# Reading the interface between a minibinder and MreD

The starting design is a 66-residue minibinder that lays two helices across a largely hydrophobic, helical surface of its target, the rod shape-determining protein MreD.

Target sequence: MIGRAKEILAYSAVLFIFLYVWQFMQLSTFMGSGRDWIPNPTLSLMATSLVTGLFFDRLMDYTGLSAVKTAMTIGVVRILFYDVFGIMGGTQSASGAIVDIIFTLSLSYTAGKTYERVSRQI

Starting design: PHYAAQYLFSKELFLFLREEEREKAAAANGGRSEEEEAELAAEDERRAPGFAIDLMFHQYLLHHAQ

Predicted structure:
């Protein structure tokens, strides 16, 4: 874990940037959010992104998968359950699904690829 | 929608992908001995609770952040 702090931070930074832009552009209206564990929304997002990055690294270690493959697996499952099943169940619109699919694939690929690029440094 | 179903599906998919990668690695090294197979099974059993917790929290935290 400590030896991979650089990679974890890079992954978490990508998460923070994408999610911050998503919330700023009000794209989150397609996804809904119920609760903050920290009252400050920006600090909550930073903390959540960092902790999520730590768990991502543990998932990679357990599965032995590449960072891109791990991240894309998470993204595809999310698309299936929120976008595909959401349209089928009436909880997701077609335009919302298209936006979410683009966002999810972009986030997943960028986060995983960034982890990999940082990992091969030096 | 079905948070529990999403978790269980992702868990099974990750396990499948892990085994696929292990089989590729084994093929590259000429296979695995019975001792190596037993060692992997023991490690998988030992790490199974940690994997479940890590996947559950990652999925929850990512969903919560969006």
């Amino acid at each position: 874990m400590i030896g991979r702090a650089k990679e974890i931070l890079a992954y978490s930074a990508v998460l923070f940037i994408f999610l911050y832009v998503w919330q700023f552009m009000q794209l989150s209206t397609f996804m809904g959010s119920g609760r903050d564990w920290i009252p400050n929304p920006t600090l909550s997002l930073m903390a959540t992104s960092l902790v999520t990055g730590l768990f991502f690294d543990r998932l990679m270690d357990y599965t032995g998968l590449s960072a891109v493959k791990t991240a894309m697996t998470i993204g595809v499952v999310r698309i299936l359950f929120y976008d595909v099943f959401g349209i089928m169940g009436g909880t997701q619109s077609a335009s919302g699904a298209i936006v979410d699919i683009i966002f999810t694939l972009s986030l997943s690929y960028t986060a995983g690829k960034t982890y990999e690029r940082v990992s091969r440094q030096i | 929608p079905h948070y529990a179903a999403q978790y269980l599906f992702s868990k099974e998919l990750f396990l499948f992908l892990r085994e696929e990668e292990r089989e590729k690695a084994a093929a590259a090294n000429g296979g695995r001995s019975e001792e190596e197979e037993a060692e992997l099974a023991a490690e998988d059993e030992r790490r199974a609770p940690g994997f479940a917790i890590d996947l559950m929290f990652h999925q929850y935290l990512l969903h919560h952040a969006q």

The binder's first helix runs from target Phe81 toward target Leu65, while its second passes over target Tyr62 and Phe55 and ends near target Arg78. All structures and outcomes here are computed, and none comes from a measurement. Edits always name binder positions.

## Contacts along both helices

What follows from L13F+E21Q+F57W, given that Leu13 touches target Thr73, Glu21 pairs with target Lys69, and Phe57 rests on target Phe55? The variant is a poorer predicted binder and cannot be placed reliably. Neutralizing a salt bridge may contribute, but the edits cannot be separated.

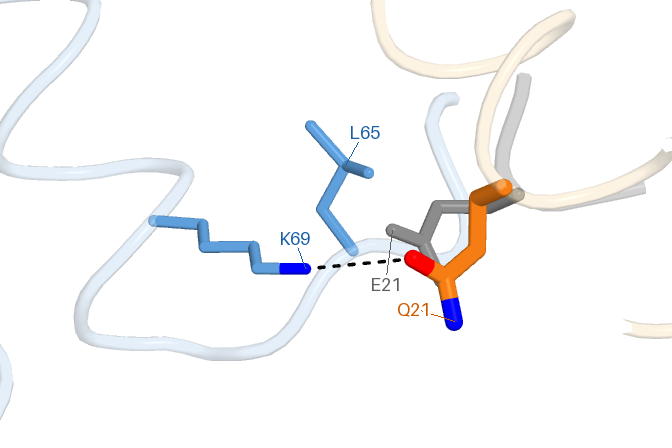
E21Q near target Leu65 and Lys69, with the old side chain gray, the new one orange and target residues blue. These views use one predicted model apiece and draw its polar contacts as dashes; some don't hold up in repeat predictions, and the text doesn't count them.

How does K24L+L55R fare, where Lys24 lies near the like-charged target Lys69 and Leu55 meets target Leu59? It is predicted to impair binding, and no dependable pose emerges. Placing arginine against a hydrophobic surface may cost more than relieving the repulsion gains.

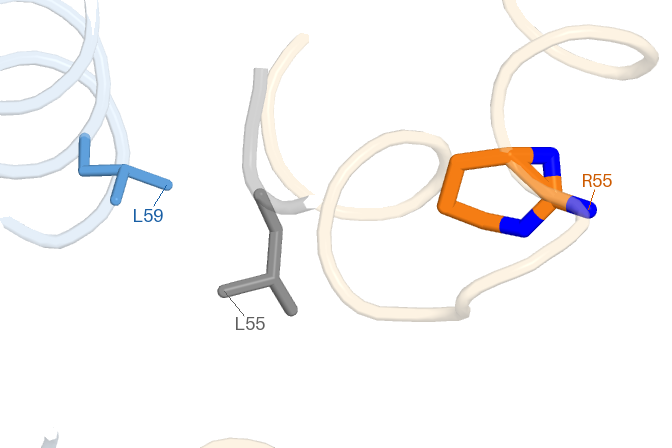
L55R beside target Leu59, with the variant laid onto the earlier design's pose.

Leu17 sits against target Leu65 and Thr73, so what does L17V do? This edit is expected to hurt. The binder's placement becomes uncertain, though valine's shorter reach and lower preference for helices are plausible causes.

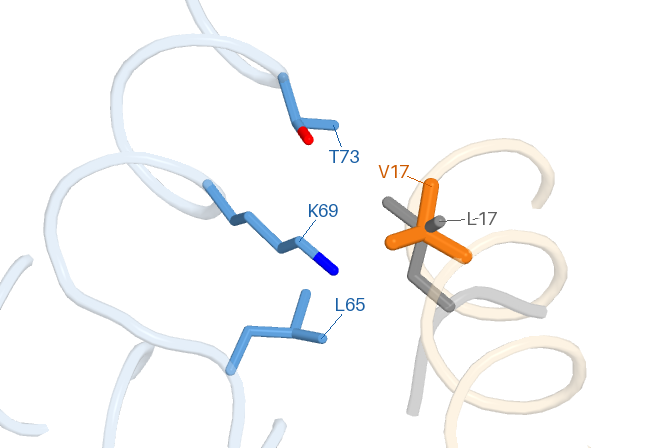
L17V with target Leu65, Lys69 and Thr73.

What about L17R+D44E+H64Y, which replaces that same leucine, an aspartate without steady target contact, and a histidine touching target Arg35? Predicted binding is about the same, so the starting design remains the current lead. Arg17 only grazes the leucine's partners, Glu44 stays unengaged, and the Tyr64 backbone hydrogen-bonds to target Arg35. A long, helix-friendly side chain may suffice at position 17, unless another edit compensates.

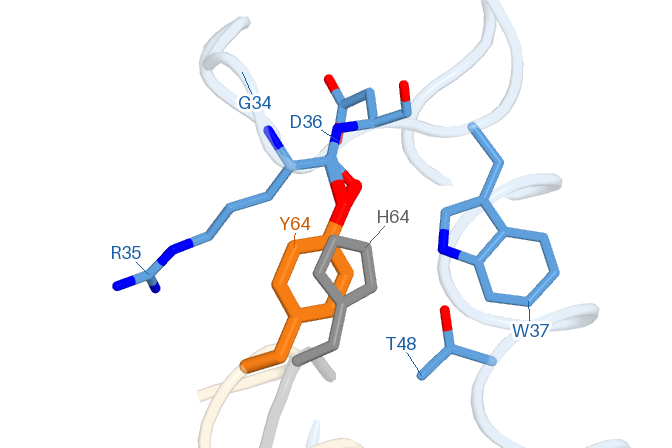
H64Y near target Arg35, Trp37 and Thr48.

## The second helix and its neighbors

Leu61 lies among target Thr48, Val51, Thr52 and Phe55; what comes of L61F? The result is a far better predicted binder and becomes the current lead. Phe61 retains these partners except Thr52, and elsewhere Arg18 gains a hydrogen bond to the backbone of target Thr63. The larger ring probably fills this mostly nonpolar patch more fully and suits the neighboring aromatic ring.

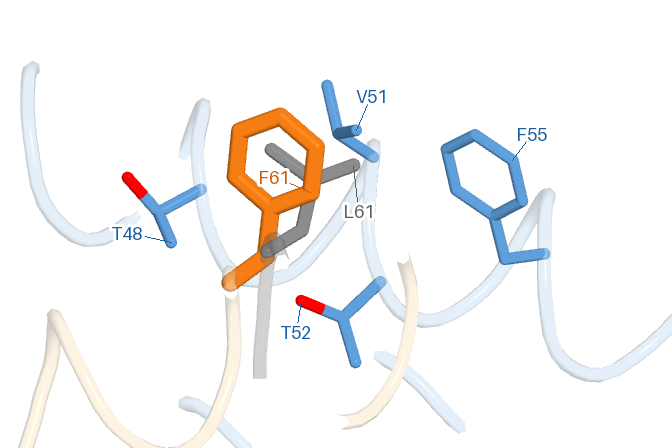
L61F among target Thr48, Val51, Thr52 and Phe55.

What happens with F57E+Q59L, when Phe57 touches target Phe55 and Gln59 hydrogen-bonds to target Arg78 and the backbone of target Ile74? This step is predicted to improve binding, and both edits carry forward. Glu57 still contacts target Phe55, while the binder's Leu59 lies against target Arg78 and Phe81. Nonpolar packing may repay the lost hydrogen bonds, although neither edit is tested alone.

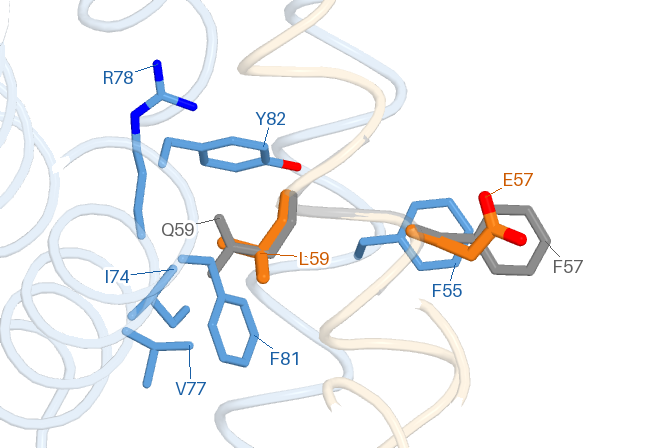
Q59L and F57E with target Phe55, Ile74, Arg78 and Phe81.

Gln6 touches target Phe81, and Ala65 sits by target Leu19 and Thr48 with its backbone bonded to target Gln23. How does Q6I+A65W compare? It is expected to hurt greatly. Ile6 keeps its partner, while Trp65 reaches target Ser44 and Leu45 and hydrogen-bonds to target Thr48. The added contacts do not explain the loss, though tryptophan may crowd a space suited to alanine.

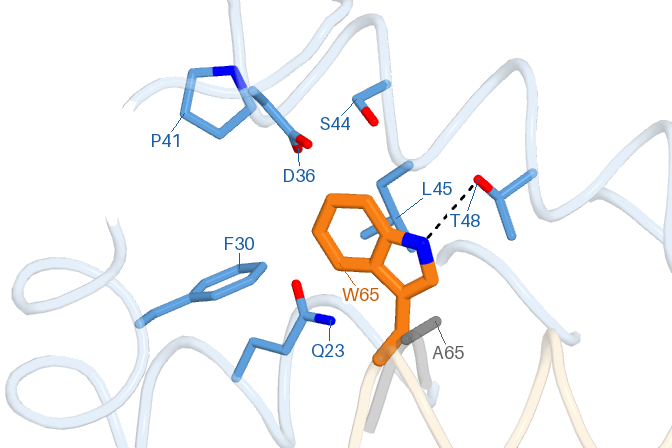
A65W beside target Gln23, Ser44, Leu45 and Thr48.

Asp54 forms a salt bridge with target Arg58 and touches target Phe55, Leu59 and Tyr62; what does D54P do? It gives a much poorer predicted binder. Pro54 contacts target Arg58 and Leu59, but the charge pair is gone. Proline also lacks a backbone amide hydrogen, so it probably strains the helix.

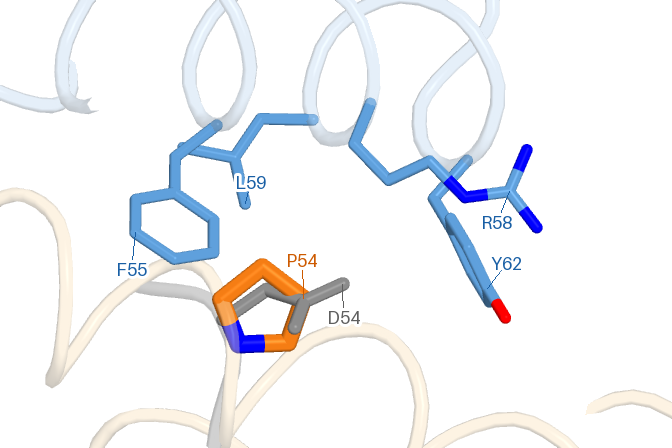
D54P with target Phe55, Arg58, Leu59 and Tyr62.

## The C-terminal end and target Arg78

What follows from E57F+L62W+H63Q, where Glu57 meets target Phe55, Leu62 meets target Leu19, Arg78 and Leu107, and His63 meets target Tyr82? The combination is expected to help and becomes the current lead. The restored Phe57 keeps its partner, Trp62 lies against target Arg78, Thr104 and Leu107, and Gln63 adds a hydrogen bond to target Arg78. Both the broad indole ring and the new bond could contribute.

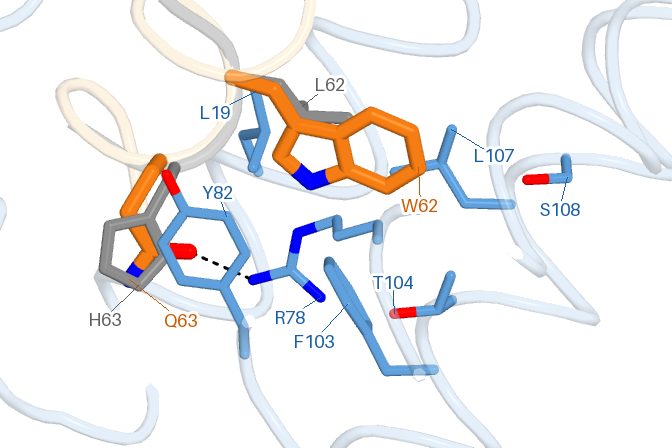
L62W and H63Q near target Arg78, Tyr82, Thr104 and Leu107.

Leu17 now touches target Leu65, while Gln66 nestles against target Leu19, Trp22 and Phe103 and hydrogen-bonds to target Arg78 and Asp100. What is the effect of L17G+Q66K? It is predicted to impair binding severely. Gly17 has no lasting contact, and Lys66 pairs with target Asp100 but sits close to the positive target Arg78. Charge repulsion, a helix loosened by glycine, or both may be responsible.

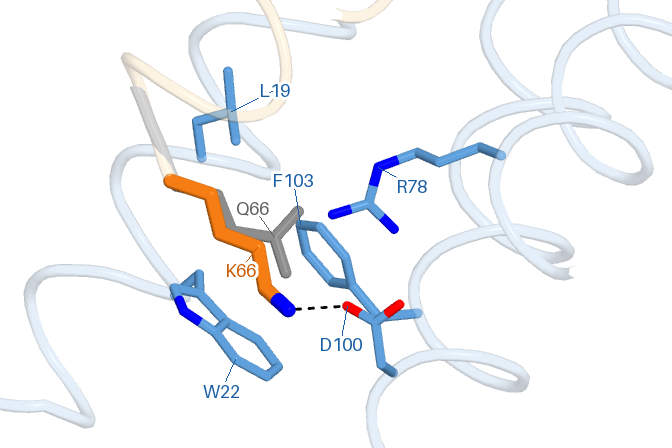
Q66K among target Trp22, Arg78, Asp100 and Phe103.

How does H58S+Q66T fare, replacing that glutamine and a histidine that hydrogen-bonds to target Tyr11 amid target Thr52, Phe55, Phe56, Leu59 and Ile74? This variant is a far poorer predicted binder. Ser58 loses the bond and hardly reaches the pocket walls. Thr66 holds target Trp22 and Arg78 but gives up target Leu19, Asp100 and Phe103. Both replacements seem too short for their sites.

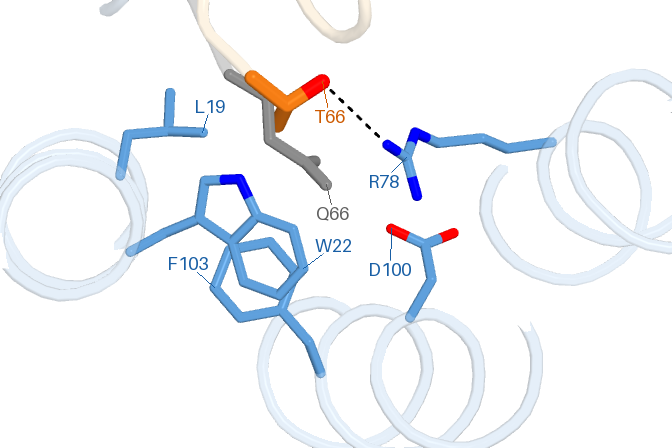
Q66T with target Leu19, Trp22, Arg78, Asp100 and Phe103.

## Around target Phe81 and the ends of the first helix

Ala5 rests on target Phe81, so what does A5Y bring? Predicted binding hardly changes, and the edit is not kept. Tyr5 touches target Phe85 instead, perhaps trading one aromatic partner for another of similar value.

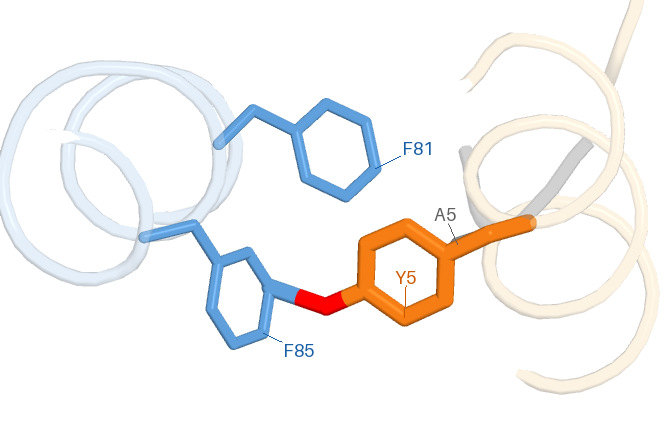
A5Y beside target Phe81 and Phe85.

The binder's Leu59 lies along target Arg78; what happens with L59N? The edit is expected to hurt. Asn59 still touches that arginine, but its small polar amide probably suits the nonpolar stem less well than leucine does, and it lacks the hydrogen bonds that glutamine made here.

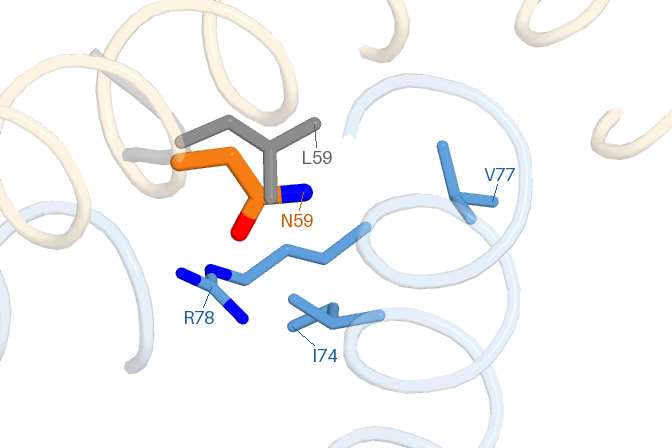
L59N near target Ile74, Val77 and Arg78.

What comes of P1S+E21K, with Pro1 against target Tyr82 and Glu21 now against target Leu65? The pair is expected to make little difference, and the current lead stands. Ser1 has no steady partner, while Lys21 hydrogen-bonds to the backbone of target Gly64. These peripheral positions may be tolerant, or the effects may cancel.

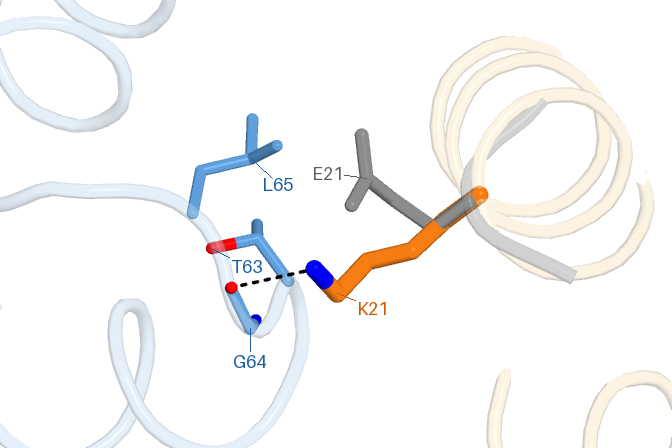
E21K with target Thr63, Gly64 and Leu65.

## The central patch and its borders

Phe51 covers target Leu59, Tyr62 and Thr63, Leu55 spans target Leu59, Ile74 and Val77, and Phe57 meets target Phe55. What does F51T+L55M+F57W do? It is predicted to impair binding greatly, leaving no trustworthy pose. Losing the ring at position 51 could hollow out the central packing, but any of the edits may contribute.

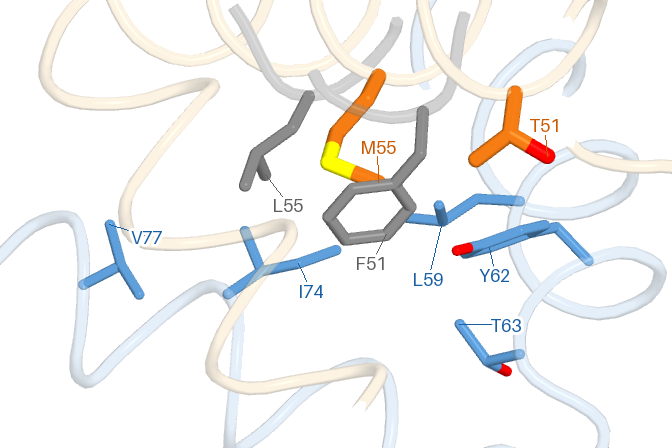
L55M and F51T near target Leu59, Tyr62, Thr63, Ile74 and Val77.

What about R18P+L55V, which changes the same leucine and the arginine bonded to the backbone of target Thr63? The outcome is a much poorer predicted binder. Pro18 loses the bond and merely brushes target Leu65, while Val55 reaches only target Leu59. A distorted first helix and thinner hydrophobic packing are both likely costs.

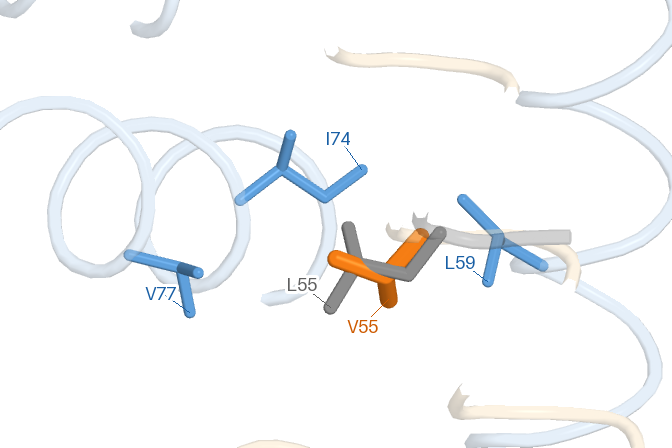
L55V facing target Leu59, Ile74 and Val77.

His64 touches and hydrogen-bonds to target Trp37; how does H64L compare? It is about as good a predicted binder and is not adopted. Leu64 leans on target Arg35 instead, suggesting that this target loop accepts different kinds of contact.

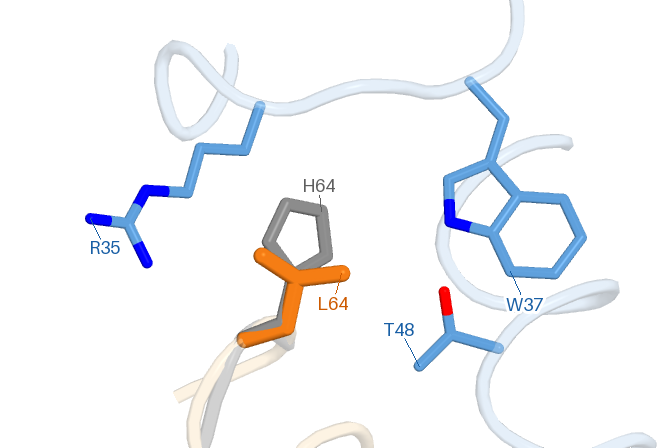
H64L near target Arg35, Trp37 and Thr48.

What follows from F14W+E21Q+L55N, when Phe14 touches target Tyr62, Glu21 touches target Leu65, and Leu55 spans its hydrophobic patch? This step is expected to hurt badly. Trp14 and Gln21 hydrogen-bond to target Thr63 and Gly64 respectively, but Asn55 retains only target Ile74. Putting a polar amide in the central patch may outweigh those new bonds.

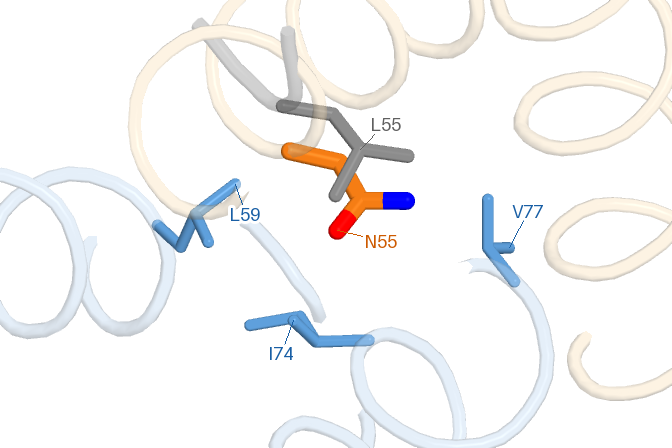
L55N with target Leu59, Ile74 and Val77.

## The whole interface

The best design is the one reached at the ninth step, a far better predicted binder than the start, with a confidently modelled interface. It carries Q59L+L61F+L62W+H63Q, position 57 having returned to phenylalanine.

Final design: PHYAAQYLFSKELFLFLREEEREKAAAANGGRSEEEEAELAAEDERRAPGFAIDLMFHLYFWQHAQ

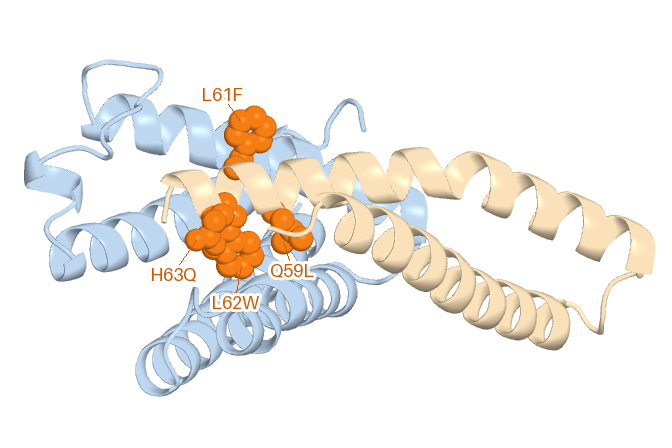
The final complex, with the target pale blue, the binder pale orange and side chains that differ from the start as orange spheres.

The predictions favor an interface carried mainly by the second helix. The clearest preference is for phenylalanine at position 61, beside target Val51 and Phe55. Around target Arg78, leucine is favored over asparagine at position 59, while Trp62 and Gln63 have support only as part of a combination.

They also favor keeping hydrophobic Phe51 and Leu55 in the center, acidic Asp54 opposite target Arg58, a small residue at 65, and the hydrogen-bonding His58 and Gln66, though most of this evidence comes from combined edits. Positions 1, 5, 21 and 64 appear more forgiving. The changes to avoid, as modelled, are proline within either helix, valine or glycine at 17, shorter or polar replacements in the hydrophobic center, bulk at 65, and positive charge beside target Arg78.